# Changing a nanobody against RecX

The target is regulatory protein RecX from Desulfuromonadales, possibly a single domain of it: MSATSPWNAALALLARRDRSEGELAARLRRKGFTEEEIAATLERCREYGYLDDARFARQRARSLVSNGRAVGGRLRAELKQQGIDEELARQAAEEVENDIDSDQLLAELLERRFPGFSYAEADDRRRRRVIHYFLRRGFSFERILVHCKNADT

The starting binder is a nanobody, numbered sequentially along its chain: DVQLVESGGGLVQAGGSLRVSCAASGRTSSIGSMGWFRQAPGKEREFVAAIKLSDGSTYYADSVKGRFTISRDSAKNTVYLQMNSLKPEDTAVYYCAAIRGFYKKISPSPEYYDYWGQGTQVTVSS

Modelled complex:
Amino acid sequence: MSATSPWNAALALLARRDRSEGELAARLRRKGFTEEEIAATLERCREYGYLDDARFARQRARSLVSNGRAVGGRLRAELKQQGIDEELARQAAEEVENDIDSDQLLAELLERRFPGFSYAEADDRRRRRVIHYFLRRGFSFERILVHCKNADT
Amino acid sequence: DVQLVESGGGLVQAGGSLRVSCAASGRTSSIGSMGWFRQAPGKEREFVAAIKLSDGSTYYADSVKGRFTISRDSAKNTVYLQMNSLKPEDTAVYYCAAIRGFYKKISPSPEYYDYWGQGTQVTVSS
């Protein structure tokens, strides 16, 4: 009977879902493995094709944007928080933005999340709540206002 | 939030024609394009045809070009697939699918389609 190896720990984590190299490293570190053990494990995972940060970043970026969770700077920050290096996060965000029209996304989210919202009829508290919802997700203030006011027509 | 319902499937002899329909309901304003995929037993789901609702642009898989025509009604919430010169190889369950309007391009990849119908069986006998 052998002790839990960093390899077996990595396989158990990856069996649940795809992960970035950075996330896997952080979880192995939390389990008490040394940096040397972690580095060797990550290299082995890459050799077997079990880790692919470019694939992870693209899939995650598309999910975040299409579900309305993050765009722009927020999208890149979210990818970095999930263990993707800055250059891959930038590339993945750019690829998704080439596929998705953020103005069309904003318009759809406004209709879906705030059905019946009328900027002209809403009080200041309601207007701020709607605007802040989109600001937290990375939409620009100018574009938010354009879509809020156009929804009245 | 969006529901797609197919109709018009059935049994037809090789060389014949059949039209299938897909009606969209619910939040149809969020739909940018609608189309058809098909899946034969033991095979992966494959793209057949799609139409962009804003301008009527159509896209076809090579295997059906010249035989199948996708069209839409004036309300843009129903699409049709006219299938002519049918072959036994066209036998499959045909699924209506829709992609949200914020996508700039139509993709033949099923992962881009957020809404799917239950499918309608088309059987082409020899």

Every structure and binding effect described here is a computational prediction, not a measurement.

## Mutant 1: R27S and F102H

Is it true that R27S with F102H would leave predicted binding unaffected?

Prediction: No, binding would drop sharply. In the starting binder, R27 in CDR1 rests against target R112, while F102 in CDR3 nestles among target S66, I100, Q104, L105 and E108. The mutant has no reliable docked position. Histidine may be too polar for that partly greasy site, but the shortened residue 27 could also be responsible.

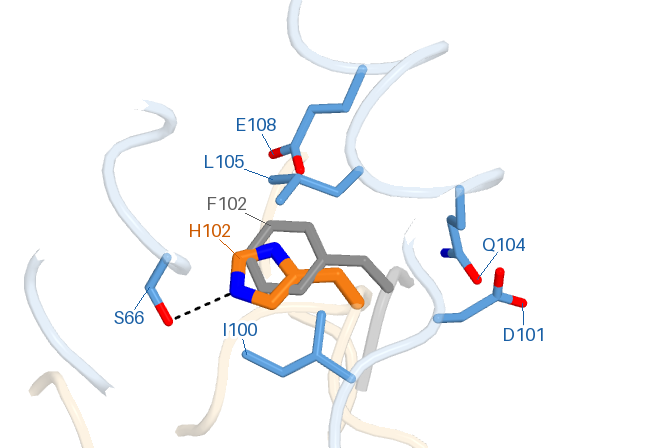
F102H beside target I100, Q104 and L105, with the old side chain gray, the new one orange and target residues blue. Each close-up shows one of several predicted models, with close polar atoms joined by dashes; the text goes by what most predictions agree on, which may be fewer bonds.

## Mutant 2: R100W, Y103K and Y112S

I'm curious: do R100W, Y103K and Y112S leave the target bound more firmly in the model than the starting design does?

Prediction: No, far less firmly. Binder R100 hydrogen-bonds to the backbone of target S66 and forms a salt bridge with target E108. The two tyrosines lie against target I100 and R62, respectively. Removing a charge pair and two rings from CDR3 probably costs too much contact, and no convincing complex emerges.

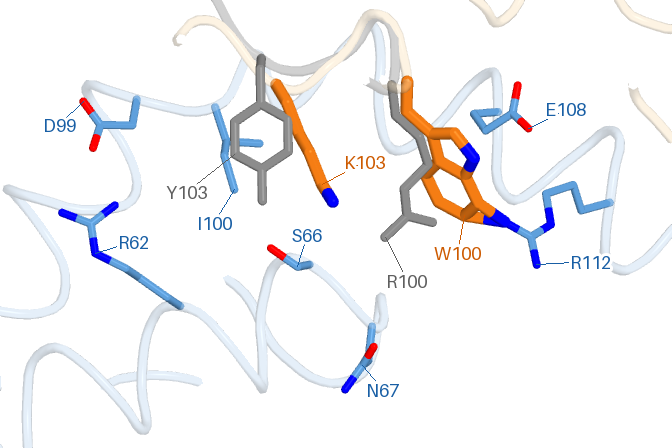
R100W and Y103K near target R62, S66, I100 and E108.

## Mutant 3: F102Y and P108V

Up, down or flat: how do F102Y and P108V affect predicted binding?

Prediction: Down, a long way, with the binder's placement uncertain. Tyrosine adds a hydroxyl to the ring that sits against target I100 and L105, where it may lack room or a partner. Binder P108 has no lasting contact with the target, but its rigidity may help shape CDR3.

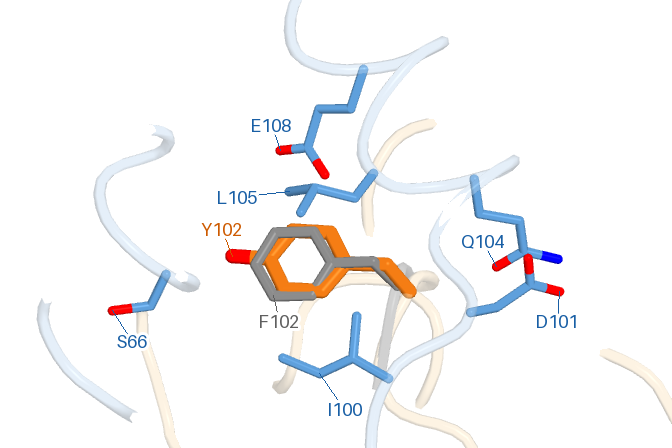
F102Y among target S66, I100, L105 and E108.

## Mutant 4: R27W, F102Y and K104H

What do R27W, F102Y and K104H do to computed affinity?

Prediction: They lower it greatly. Binder K104 in CDR3 lies along target D99, I100 and D101 and hydrogen-bonds to the backbone of target E97 and D99. Histidine is shorter and mostly uncharged, so it may suit this acidic stretch less well. With the contacts at binder 27 and 102 also altered and no dependable structure, the causes cannot be separated.

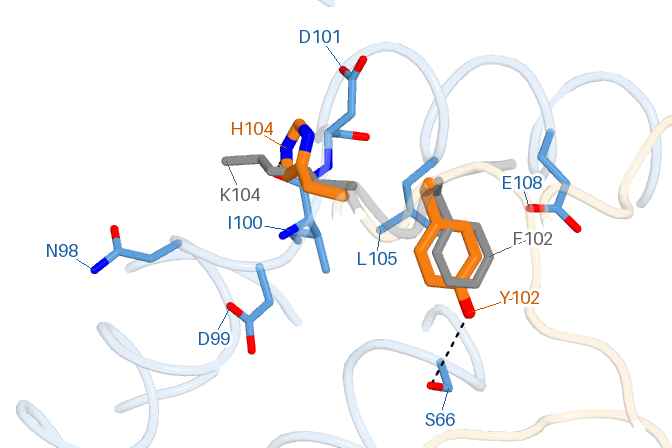
F102Y and K104H near target D99, I100, D101 and L105.

## Mutant 5: R100Q

Would R100Q leave predicted binding as it is?

Prediction: No, binding would rise. The binder's arginine pairs with target E108 but also sits near the like charge of target R112. Glutamine gives up the salt bridge, keeps the bond to the target's S66 backbone and hydrogen-bonds to R112. Relief of repulsion plausibly outweighs the lost pair.

Nearby, binder Y103 gains hydrogen bonds to the backbone of target R62 and S66, while binder F102 and K104 shed some packing. This becomes the best design so far, and R100Q carries forward.

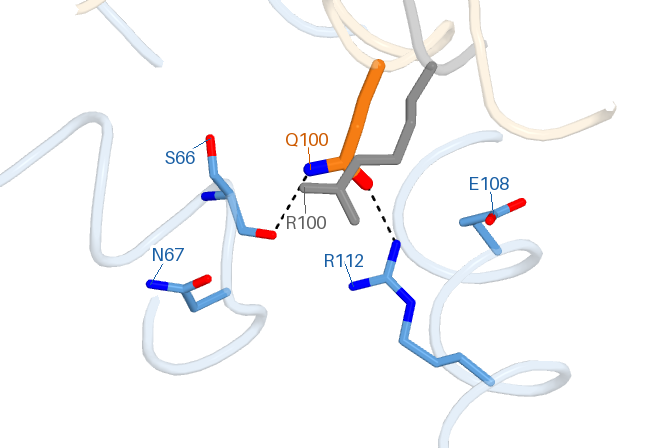
R100Q beside target S66, E108 and R112.

## Mutant 6: Y112I

Does Y112I hold the target more firmly in the model than the best design so far?

Prediction: No, much less firmly. The CDR3 isoleucine still leans on target R62, as tyrosine does. However, binder Q100 and Y103 lose their bonds to the backbone of target S66 and R62, respectively, and binder R27 leaves target R112. In this version of the loop, the ring seems to help position other residues.

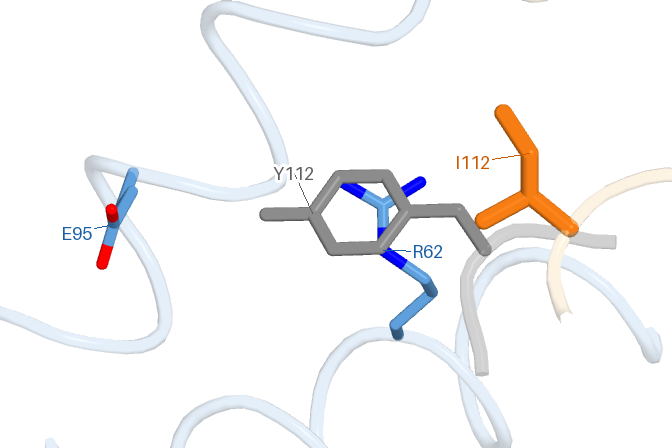
Y112I near target R62 and E95.

## Mutant 7: Y103W

Does Y103W send predicted binding up, down or nowhere?

Prediction: Steeply down. Binder Y103 packs against target R62, D99 and I100 and hydrogen-bonds to target R62 and S66. Tryptophan is larger and lacks the hydroxyl, and the mutant cannot be placed with confidence. With its present neighbors, the bigger ring may be unable to make up for those bonds.

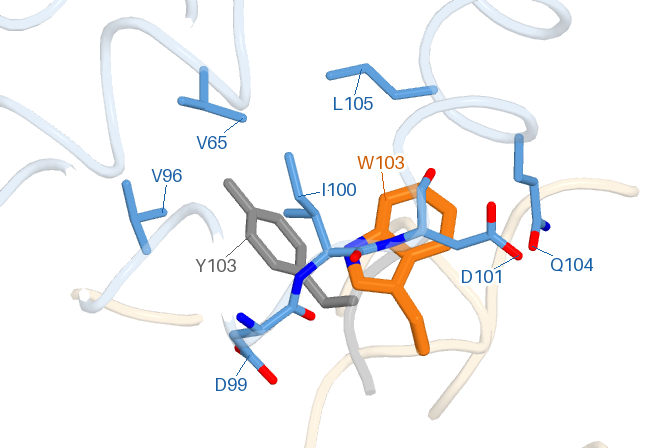
Y103W laid onto the earlier design's pose, near target V65, V96, D99 and I100.

## Mutant 8: Q100R and Y103L

What happens to modelled affinity with Q100R and Y103L?

Prediction: It falls heavily, and no clear binding mode remains. Q100R restores the positive charge that sat near target R112, undoing an earlier gain. Leucine at binder 103 offers neither a broad ring nor a side-chain hydrogen bond for target S66. Both changes plausibly contribute.

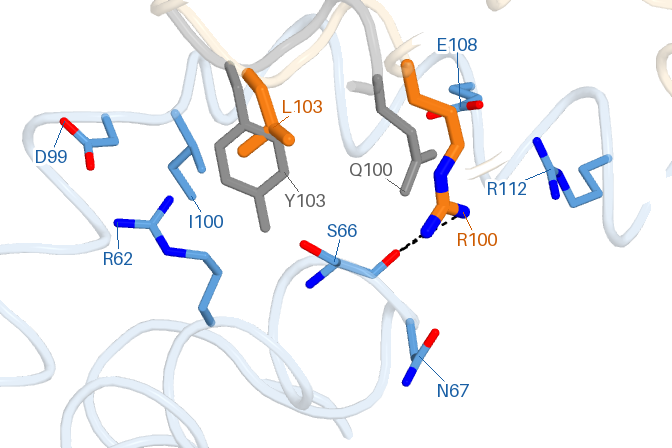
Y103L and Q100R near target R62, S66, I100 and R112.

## Mutant 9: G101N

Is it true that G101N would make no difference to predicted binding?

Prediction: No, binding would drop substantially. Binder G101 only grazes target Q104, so the contacts do not explain why the mutant finds no reliable fit. Glycine allows unusual backbone angles, which CDR3 may need while Q100 precedes it.

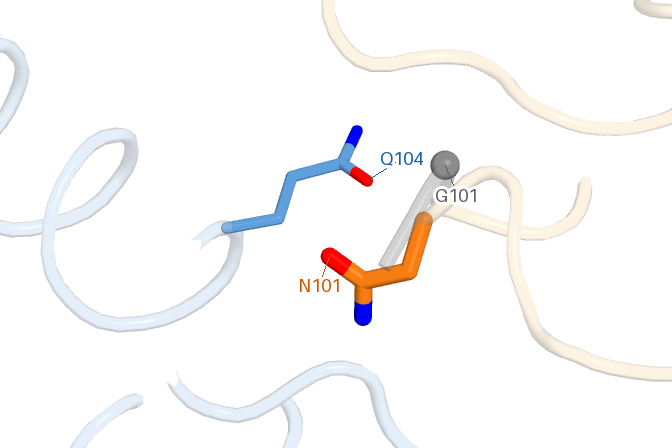
G101N laid onto the earlier design's pose, beside target Q104.

## Mutant 10: D114I

I would welcome your view: is the target predicted to be bound more firmly with D114I than by the best design so far?

Prediction: No, far less firmly. Binder D114 in CDR3 hydrogen-bonds to target S66, whereas isoleucine cannot form that bond and here scarcely reaches the serine. Binder Q100 loses its bond to target R112, and binder Y103 disengages from target R62. New contacts, including a salt bridge from binder E111 to target R62, apparently fail to compensate.

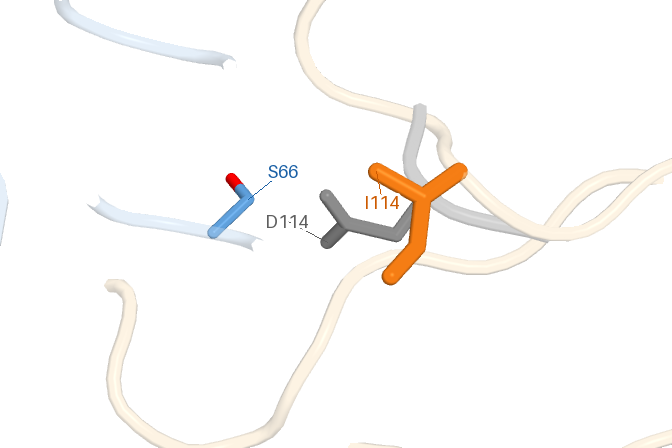
D114I beside target S66.

## Mutant 11: D55G

Answer with up, down or flat: how does D55G affect computed binding?

Prediction: Down, by a wide margin. Binder D55 in CDR2 makes no persistent contact with the target, yet the mutant's docking becomes uncertain. The contacts offer no explanation, though glycine might loosen the loop.

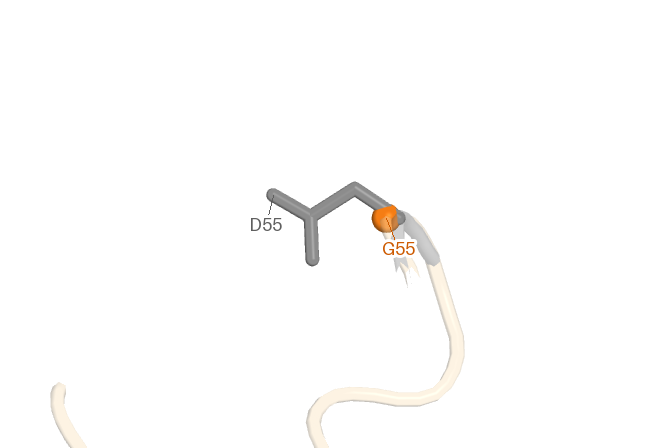
D55G laid onto the earlier design's pose, with no target residue close enough to be drawn.

## Mutant 12: Y103W, Y112I and D114I

What do Y103W, Y112I and D114I together do to predicted affinity?

Prediction: They raise it, although each alone lowers it sharply. Binder W103 covers target R62, D99 and I100 as tyrosine did, adds target V96 and still hydrogen-bonds to target S66. Binder I112 stays against target R62 and now bonds to S66 through its own backbone, while binder I114 packs against that serine in place of aspartate's hydrogen bond.

Elsewhere, binder F102 reaches target V65, binder S109 bonds to target R62, and binder R27 moves from target R112 to a salt bridge with target E111. Binder Q100 loses its bond to R112. The three changes seem to let CDR3 settle differently, perhaps because the smaller residue at 112 accommodates the larger ring at 103. All three carry forward in the new best design so far.

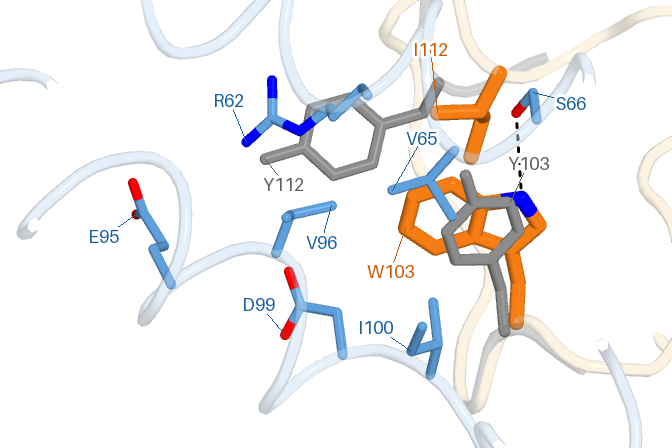
Y103W and Y112I among target R62, S66, V96 and I100.

## Mutant 13: R27Q, G101K and K104N

Would predicted binding be unaffected by R27Q, G101K and K104N?

Prediction: No, it would drop. Binder Q27 loses the salt bridge to target E111, and binder K101 merely brushes target Q104. Binder N104 keeps lysine's packing and backbone pairing with target D99, but trades a bond to the target's N98 backbone for one to I100. Removing two positive charges near acidic residues may explain the decline.

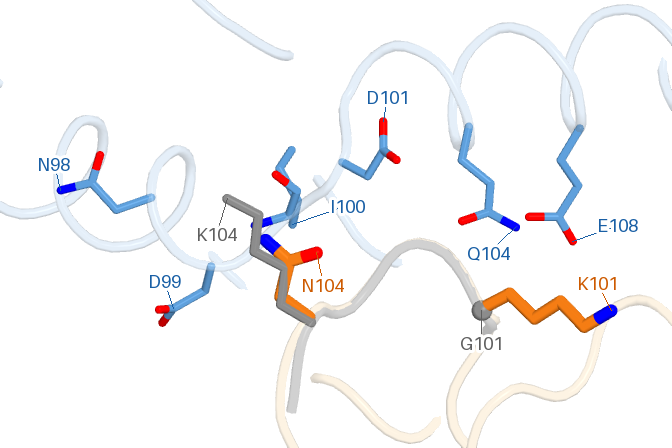
K104N and G101K near target N98, D99, I100 and Q104.

## Mutant 14: F102L and K104R

Do F102L and K104R give a firmer modelled grip than the best design so far?

Prediction: No, a much weaker one, with no trustworthy placement. Leucine is hydrophobic but may not fill the space binder F102 occupies among target V65, I100, Q104 and L105. Arginine keeps the charge of binder K104 but brings a bulkier tip toward target N98 and D99. Either difference in shape could matter.

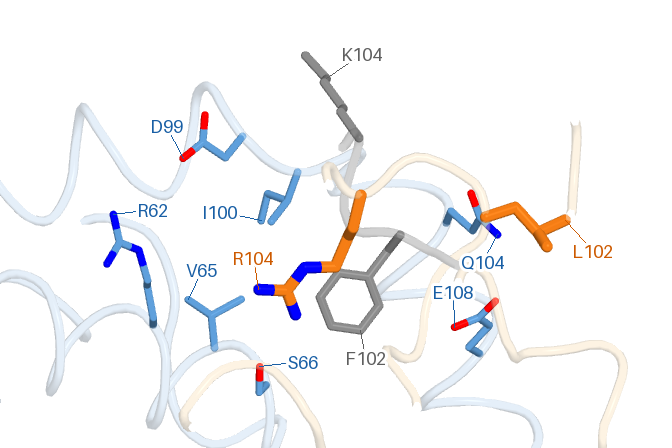
F102L and K104R laid onto the earlier design's pose, near target V65, D99, I100 and Q104.

## Mutant 15: G101S and I112W

Up, down or flat: where do G101S and I112W take predicted binding?

Prediction: Far down. Binder S101, like glycine, only skims target Q104 and E108. Binder W112 still meets target R62 but lacks isoleucine's backbone bond to target S66. Binder F102, K104 and S109 lose contacts with target V65, N98 and R62, respectively, although binder K105 gains a salt bridge to target D99. The bulky ring may displace the loop, but serine's part is untested.

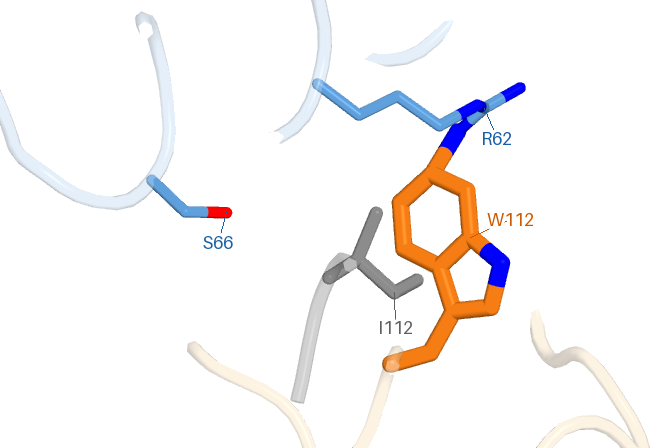
I112W beside target R62 and S66.

## Mutant 16: F102K, E111H and Y115S

What do F102K, E111H and Y115S do to computed affinity?

Prediction: They lower it severely, leaving the complex ill defined. Lysine would put a charge among target V65, I100 and L105. Replacing binder E111 removes a salt bridge to target R62, while binder Y115 has only a glancing contact with target R112 to lose. The first two changes are the likelier causes.

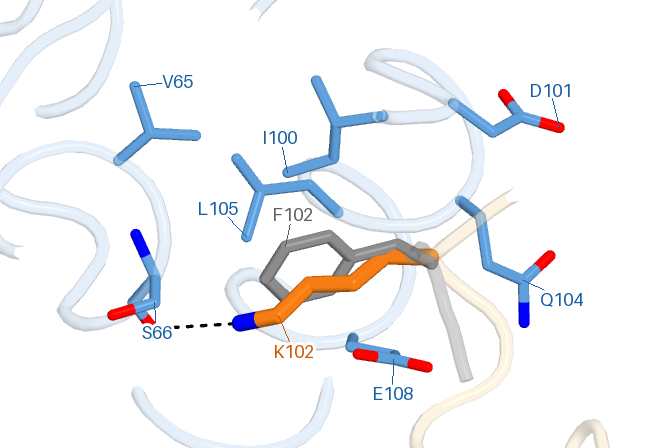
F102K among target V65, I100, Q104 and L105.

## Mutant 17: Q100P and G101N

Is it true that Q100P with G101N would leave predicted binding unchanged?

Prediction: No, binding would rise. By now binder Q100 only brushes target S66, E108 and R112, so little is given up when proline keeps just the light touch on S66. Binder N101 packs against target Q104, which glycine hardly reached. Binder F102 regains target S66 and E108, binder R27 switches its salt bridge from target E111 to E108, and binder S109 lets go of target R62.

G101N alone was harmful in an earlier design. Proline may preset a backbone that accepts asparagine, though the intervening changes could also matter. Both changes are kept.

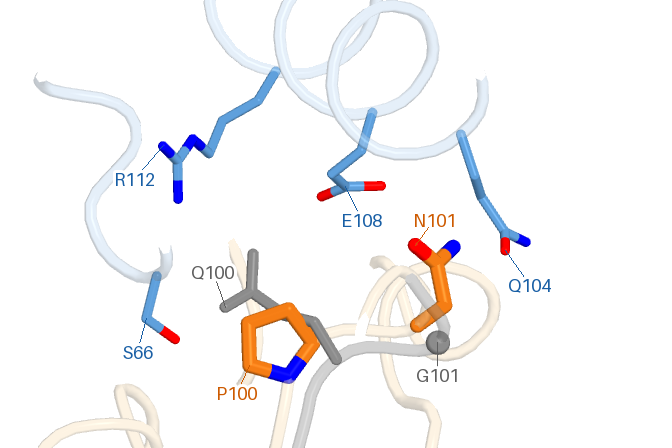
G101N and Q100P near target S66, Q104, E108 and R112.

## What this target wants from a binder

Mutant 17 is the best design overall, with a confidently modelled interface and far better predicted binding than the start. It differs from the start by R100P, G101N, Y103W, Y112I and D114I: DVQLVESGGGLVQAGGSLRVSCAASGRTSSIGSMGWFRQAPGKEREFVAAIKLSDGSTYYADSVKGRFTISRDSAKNTVYLQMNSLKPEDTAVYYCAAIPNFWKKISPSPEIYIYWGQGTQVTVSS

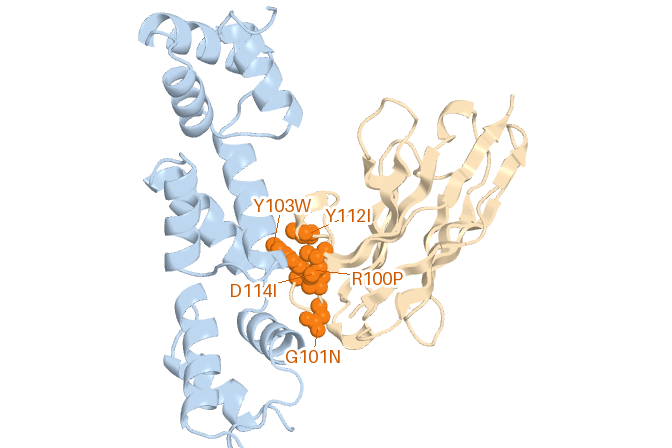
The whole final complex, with the target pale blue, the binder pale orange and side chains that differ from the start as orange spheres.

The predictions favor an interface carried by CDR3, with two aromatic residues at its center. Binder F102 fits among target V65, I100 and L105, and binder W103 spans target R62, V96 and I100. Every mutant replacing F102 fares far worse, though none changes it alone. Binder F102 and K104 also pair backbone to backbone with target D101 and D99.

Around this core, the models favor isoleucines at binder 112 and 114, against target R62 and S66, in combination with W103. Binder E111 and S107 give target R62 a negative charge and a hydrogen bond. Positive side chains appear to suit binder 27, near target E108, and binder 104, beside target D99. Position 100 does better uncharged, finally as proline, followed by an asparagine against target Q104.

The predictions discourage arginine at binder 100, replacing F102, removing the ring at 103 and putting glycine at 55. They also warn against judging these CDR3 changes separately, since several that weaken modelled binding alone belong to the best combination.